# A nanobody against cytochrome c oxidase assembly factor 6

The target is cytochrome c oxidase assembly factor 6.

Target sequence: MTDKPSFPNAESRKLCWAARDDYFKCLNNNSGDETKCAQKRQGFDEHCSKTWVKYFIRRRDFLKYKDEVQEKGFIPTEDEEKT

Starting nanobody, numbered sequentially: EVQLVESGGGLVQPGGSLRLSCAASGRTSSIYVMAWFRQAPGQEREFVAGIDLNVGPTLYADSVRGRFTNSRDNSKNTLYLQMNSLRAEDTAVYYCAALVDPRKYLSDDSSEYDYWGQGTLVTVSS

Modelled complex:
Amino acid sequence: MTDKPSFPNAESRKLCWAARDDYFKCLNNNSGDETKCAQKRQGFDEHCSKTWVKYFIRRRDFLKYKDEVQEKGFIPTEDEEKT
Amino acid sequence: EVQLVESGGGLVQPGGSLRLSCAASGRTSSIYVMAWFRQAPGQEREFVAGIDLNVGPTLYADSVRGRFTNSRDNSKNTLYLQMNSLRAEDTAVYYCAALVDPRKYLSDDSSEYDYWGQGTLVTVSS
Repeated sequence: MTDKPSFPNAESRKLCWAARDDYFKCLNNNSGDETKCAQKRQGFDEHCSKTWVKYFIRRRDFLKYKDEVQEKGFIPTEDEEKT
Repeated sequence: EVQLVESGGGLVQPGGSLRLSCAASGRTSSIYVMAWFRQAPGQEREFVAGIDLNVGPTLYADSVRGRFTNSRDNSKNTLYLQMNSLRAEDTAVYYCAALVDPRKYLSDDSSEYDYWGQGTLVTVSS
């Protein structure tokens, strides 16, 4: 009997997504302090594959950067004194 | 108001290769994720590969990792799927899908996607 390699079933996916959301909510509630969210991060790592964990974190970081740029109304670099 | 058109399907021998294309048109600037799904007869749609156009490397289903490669044109309106070392179990209709909601994540759940192409048939048979 051979199991095909495939994405987890619907229950496994729901567990991964819930763990992702719990970790991200913890970060949101603690100003991004990962040390206060270590147990939630462990759950995230346990229920999701490494490649998906890496992607979800990168996407969240991208969205936060994008919101910061939009909130400031311009790109936050400078052209202060360099030429 | 995004249209997706797949092409490149056909009949190929086991061990052969095909390259699929997904051309996007319409409001393409709103697309942030493009993905490939496939559906064999009697099966549900299965995630194959997808890419977040802003952040990402392609994510692949385990069944195709190492054999299939996403790439895209510099124009960014066309996604390619290079399929190598094809097997009989790769026989399916291949669909291109797009997400336009910037708050959603790339997903292996087909119900999350906003736009779909009509599909292109890949048959791997001797």

The structures and binding effects described here, however plausible, are computed rather than measured.

## The CDR2 loop

Relative to the starting design, L59I is predicted to bind better. In CDR2, leucine lies against the target's T51, W52 and Y55. Isoleucine keeps W52 and meets the target's P5, S6 and F7 as the nanobody shifts. Its earlier branch point may favor that placement, but contacts are both gained and lost elsewhere, so the cause is uncertain. This mutant becomes the reference, the best design so far.

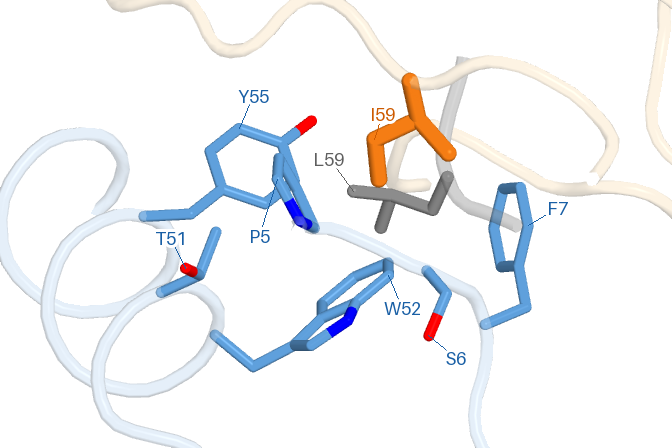
L59I beside the target's P5, F7, W52 and Y55, with the old side chain gray, the new one orange and target residues blue. Only one of the repeated predictions is pictured each time, with dashes for its possible hydrogen bonds; the discussion ignores those that don't recur across predictions.

Carrying G56V/S107A, the modelled complex appears less stable than the reference. In CDR2, position 56 goes from grazing the target's Y55 to a backbone hydrogen bond with its R58. In CDR3, position 107 goes from brushing the target's F7 to resting on its W17. The pose moves, and these new contacts do not explain the decline.

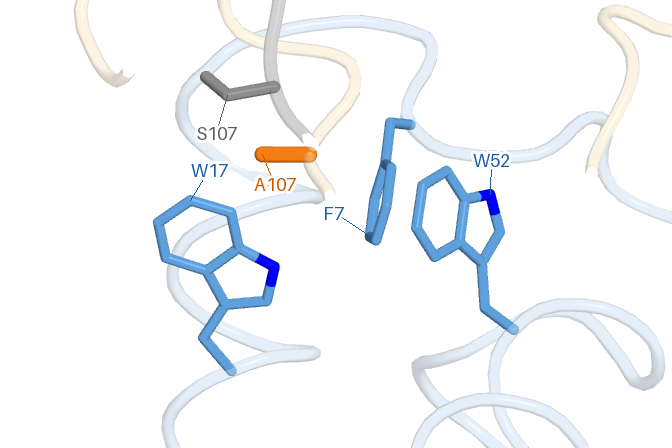
S107A with the target's F7, W17 and W52.

In silico, N54E/P57F should raise affinity for the target. Asparagine 54 only leans on the target's F62, whereas glutamate keeps that contact and forms salt bridges with the target's R59 and K66. Proline 57 touches the target's T51 and Y55, and phenylalanine adds K54 and R58, whose long aliphatic stems suit a flat ring. The pose also adjusts. Either mutation could be responsible, and both enter the reference.

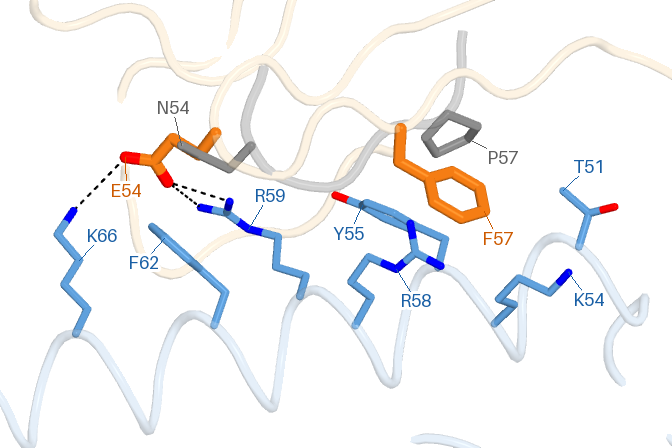
N54E/P57F among the target's T51, K54, Y55, R58, R59, F62 and K66.

Following D52E, the target is expected to be bound less well than by the reference. Like aspartate, glutamate hydrogen-bonds to the target's Y55 and pairs with its R59. However, the pose shifts and the binder's E54 loses both salt bridges. The charge is unchanged, so the extra methylene probably disturbs the fit of the loop.

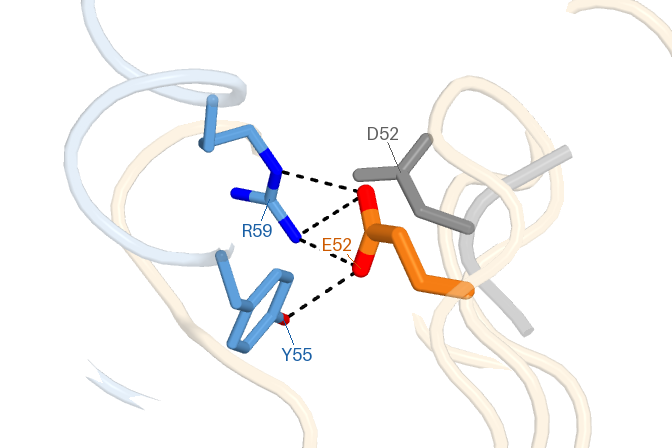
D52E with the target's Y55 and R59.

## Around the target's Y55

Relative to the reference, F57H/L106A is predicted to bind worse. Histidine 57 gains a hydrogen bond to the target's R58 but lets go of its T51 and K54. In CDR3, alanine 106 keeps leucine's backbone hydrogen bond to the target's Y55 but cannot reach its W52. Both mutations give up nonpolar surface, which may outweigh the new bond.

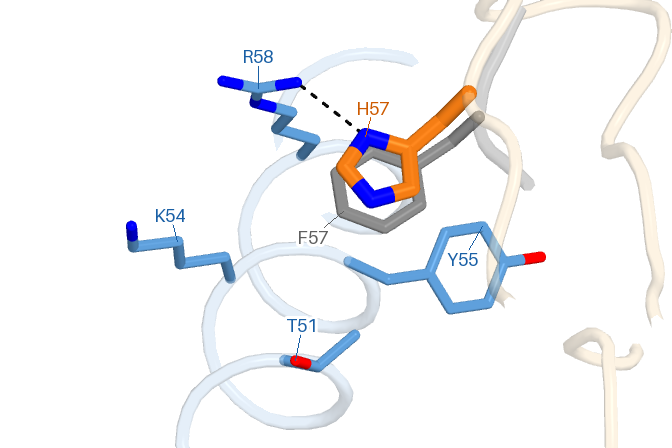
F57H with the target's T51, K54, Y55 and R58.

With F57I/S107E, the computed complex appears far less stable than the reference. Isoleucine 57 holds only the target's Y55 and R58. Glutamate 107 stays on the target's W17, where serine now sits, and adds a salt bridge to its R20. Meanwhile, the binder's D109 and E112 leave W17. Reduced packing at 57 and crowding of acidic residues in CDR3 are both possible causes.

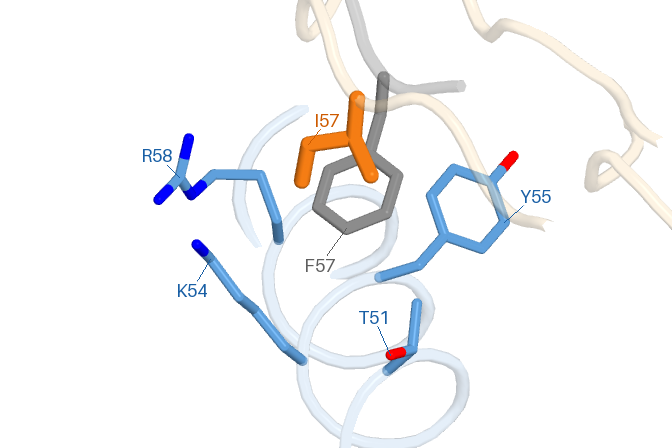
F57I with the target's T51, K54, Y55 and R58.

In silico, L106H should sharply lower affinity. Histidine still touches the target's W52 and Y55 and hydrogen-bonds to the latter. Nearby, though, the binder's P102 and K104 lose their backbone hydrogen bonds to the target's R59, and its R103 loses a salt bridge to the target's D67. A polar ring seems a poor substitute for leucine against these aromatics, and may unsettle the preceding stretch of CDR3.

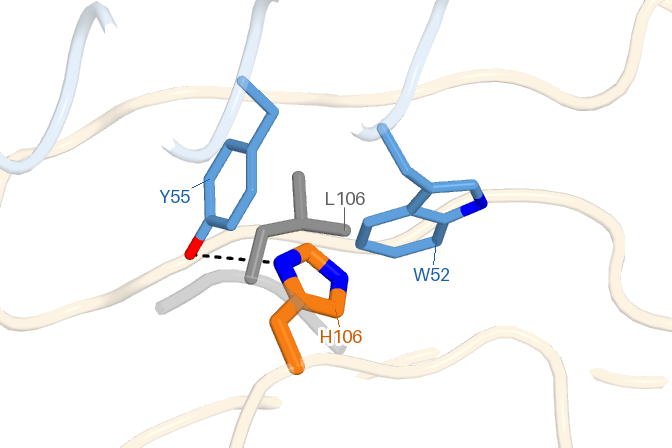
L106H with the target's W52 and Y55.

Following D52S/I59A, the model expects the target to be bound far less well than by the reference. No reliable placement of the nanobody emerges, so new contacts cannot be read. Serine removes the charge that pairs with the target's R59, and alanine removes most of the side chain covering its T51, W52 and Y55. Either loss, or both, could account for the result.

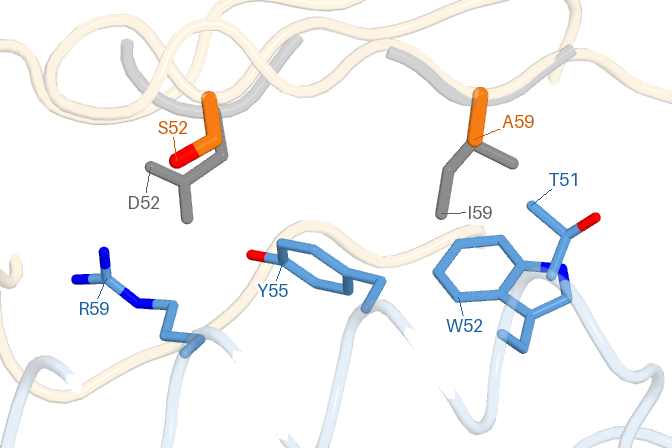
D52S/I59A laid onto the reference pose, with the target's T51, W52, Y55 and R59.

Compared with the reference, V55I/P102G is predicted to bind better. In CDR2, valine 55 sits against the target's Y55, R58 and F62, and isoleucine's additional carbon also reaches its R59. In CDR3, glycine 102 keeps proline's backbone hydrogen bond to that arginine. Fuller packing or a more flexible loop could help, though the two cannot be separated here. Both mutations join the reference.

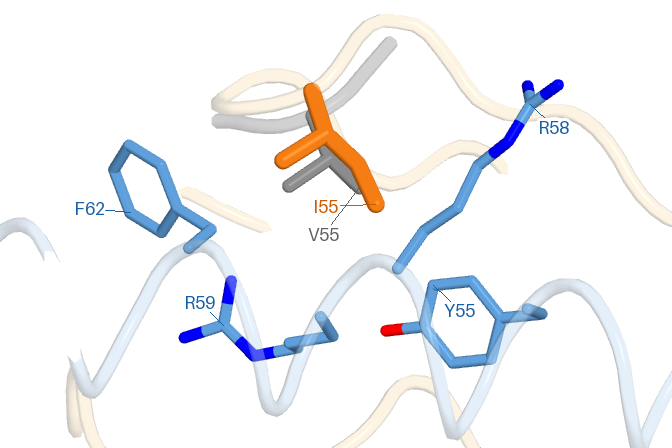
V55I with the target's Y55, R58, R59 and F62.

## The loops along the target's helical stretch from T51 to K66

Carrying Y32D/F57T, the predicted complex appears less stable than the reference. In CDR1, tyrosine 32 rests on the target's R59, while aspartate hardly reaches it despite the complementary charge. Threonine 57 retains only the target's Y55. Replacing two aromatic rings with short polar groups probably leaves too little surface in contact.

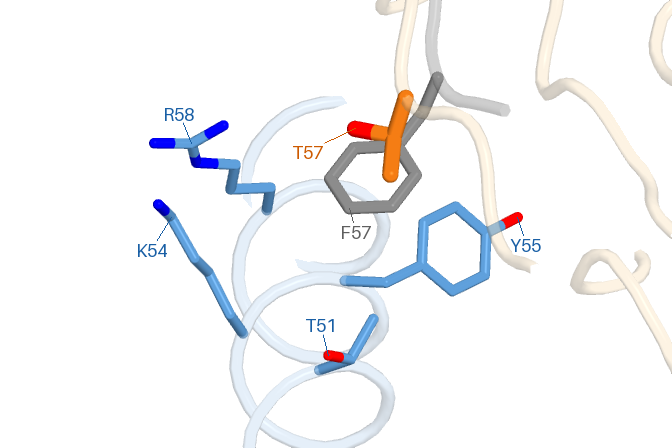
F57T with the target's T51, K54, Y55 and R58.

By calculation, F57H/G102E should lower affinity. Histidine 57 again hydrogen-bonds to the target's R58 and loses its T51. Glutamate 102 keeps the backbone bond to the target's R59 and gains a salt bridge to its K66, while the binder's Y32 comes away from R59. Exposed polar interactions compete with water and may not repay the lost packing.

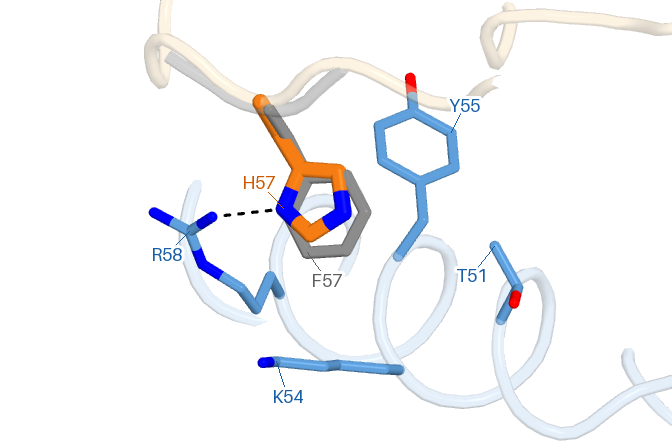
F57H beside the target's T51, K54, Y55 and R58.

After F57I/S107D, the target is predicted to be held much more weakly than by the reference. Isoleucine 57 again misses the target's T51 and K54. Aspartate 107 adds a hydrogen bond to the target's W17, but the binder's D109 loses its salt bridge to the target's R13, and D108 its backbone bond there. Both mutants combining isoleucine 57 with an acid at 107 fare very poorly, so neither change can be singled out.

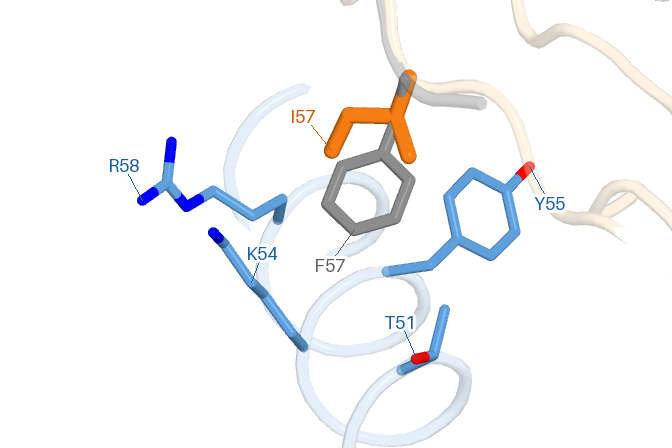
F57I beside the target's T51, K54, Y55 and R58.

## CDR3 and the target's R13, W17 and W52

Relative to the reference, L106R is predicted to bind far worse. Leucine nestles against the target's W52 and Y55, but with arginine the model finds no convincing pose. A long, charged side chain probably cannot be accommodated there. Together with the histidine result, this suggests that position 106 needs a nonpolar residue.

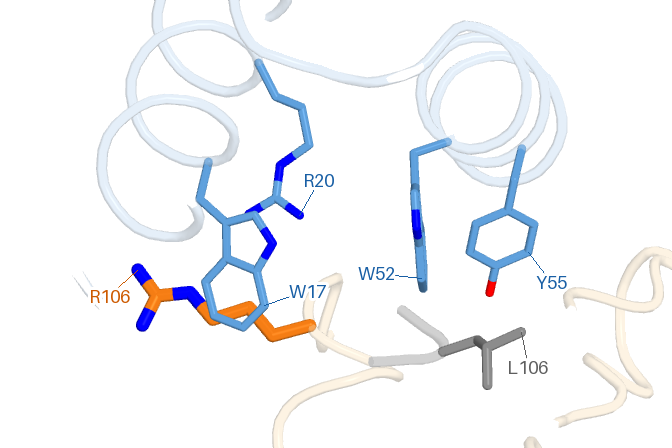
L106R laid onto the reference pose, with the target's W17, R20, W52 and Y55.

With Y32W/D108Q, the modelled complex looks less stable than the reference. Tryptophan 32 lies on the target's R59 as tyrosine does. Glutamine 108 still touches the target's R13 and W52, but lacks aspartate's salt bridge and backbone hydrogen bond to R13. The binder's F47, S107 and D109 also lose contacts, and either mutation might be responsible.

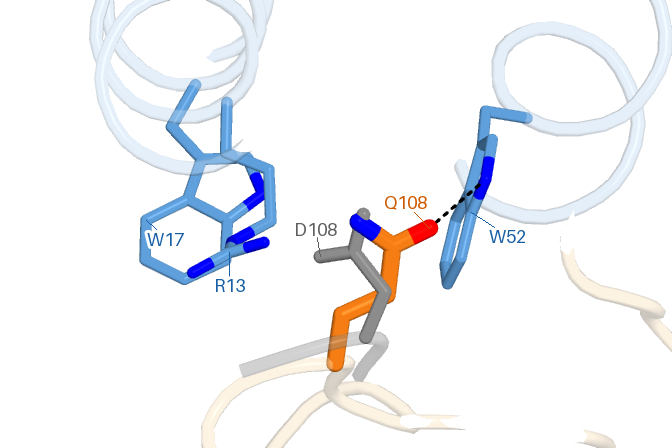
D108Q with the target's R13, W17 and W52.

In silico, D108S should leave affinity about the same. Serine gives up the salt bridge to the target's R13 and the contact with its W52, but makes a hydrogen bond to R13. The charge at 108 therefore seems dispensable, perhaps because the binder's D109 also pairs with that arginine. Charge loss alone is thus an unlikely explanation for the previous mutant. The reference keeps D108.

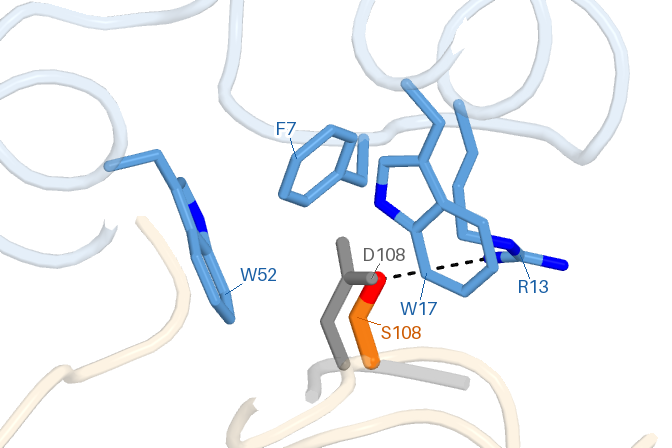
D108S with the target's F7, R13, W17 and W52.

## CDR2 and the ends of the interface

Following I59M, the target is expected to be bound about as well as by the reference. Methionine keeps the target's T51 and W52 and trades its Y55 for P5. The binder's framework residue D62 gains contacts with the target's K4 and S6, while the binder's F47 and D108 leave W52. These exchanges apparently balance, and I59 stays.

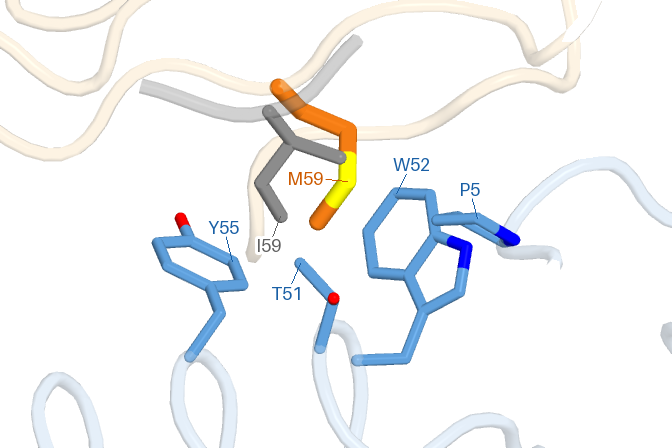
I59M with the target's P5, T51, W52 and Y55.

Against the reference, I55M/D109G is predicted to bind worse. Methionine 55 keeps the target's R58, R59 and F62 but loses its Y55. In CDR3, aspartate 109 lies against the target's R13 and W17 and forms a salt bridge with R13, whereas glycine scarcely touches either. Both losses could contribute.

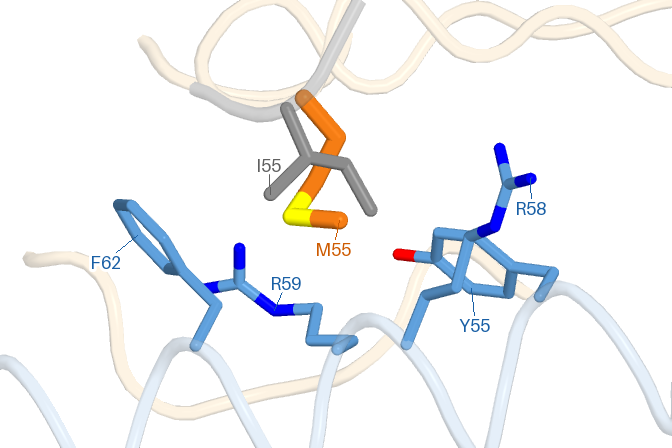
I55M with the target's Y55, R58, R59 and F62.

## What this target wants

The best design carries N54E/V55I/P57F/L59I/P102G and is predicted to bind far better than the starting nanobody.

Final sequence: EVQLVESGGGLVQPGGSLRLSCAASGRTSSIYVMAWFRQAPGQEREFVAGIDLEIGFTIYADSVRGRFTNSRDNSKNTLYLQMNSLRAEDTAVYYCAALVDGRKYLSDDSSEYDYWGQGTLVTVSS

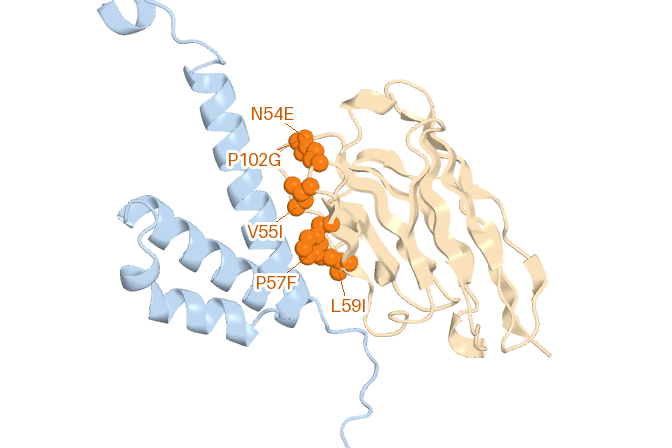
The final complex, with the target pale blue, the binder pale orange and side chains that differ from the start as orange spheres.

The predictions favor nonpolar coverage around the target's W52 and Y55. On the binder, that means isoleucine at 55, phenylalanine at 57, isoleucine or methionine at 59 and leucine at 106, with Y105 also lying on the target's Y55. The evidence is most direct at 59 and 106, since 55 and 57 only change alongside other positions.

They also favor well-placed acids: the binder's short D52 and longer E54 at the target's R59, with E54 also reaching K66, and the binder's D109 at the target's R13. Position 108 accepts serine. In CDR3, the backbone at 102 and 104 holds the target's R59, and R103 pairs with the target's D67.

The predictions argue against histidine or arginine at binder position 106 and against lengthening D52. With less certainty, they disfavor replacing F57 or Y32 and adding acids at 102 or 107. A new salt bridge or hydrogen bond is no guarantee of better predicted binding when neighboring contacts are lost.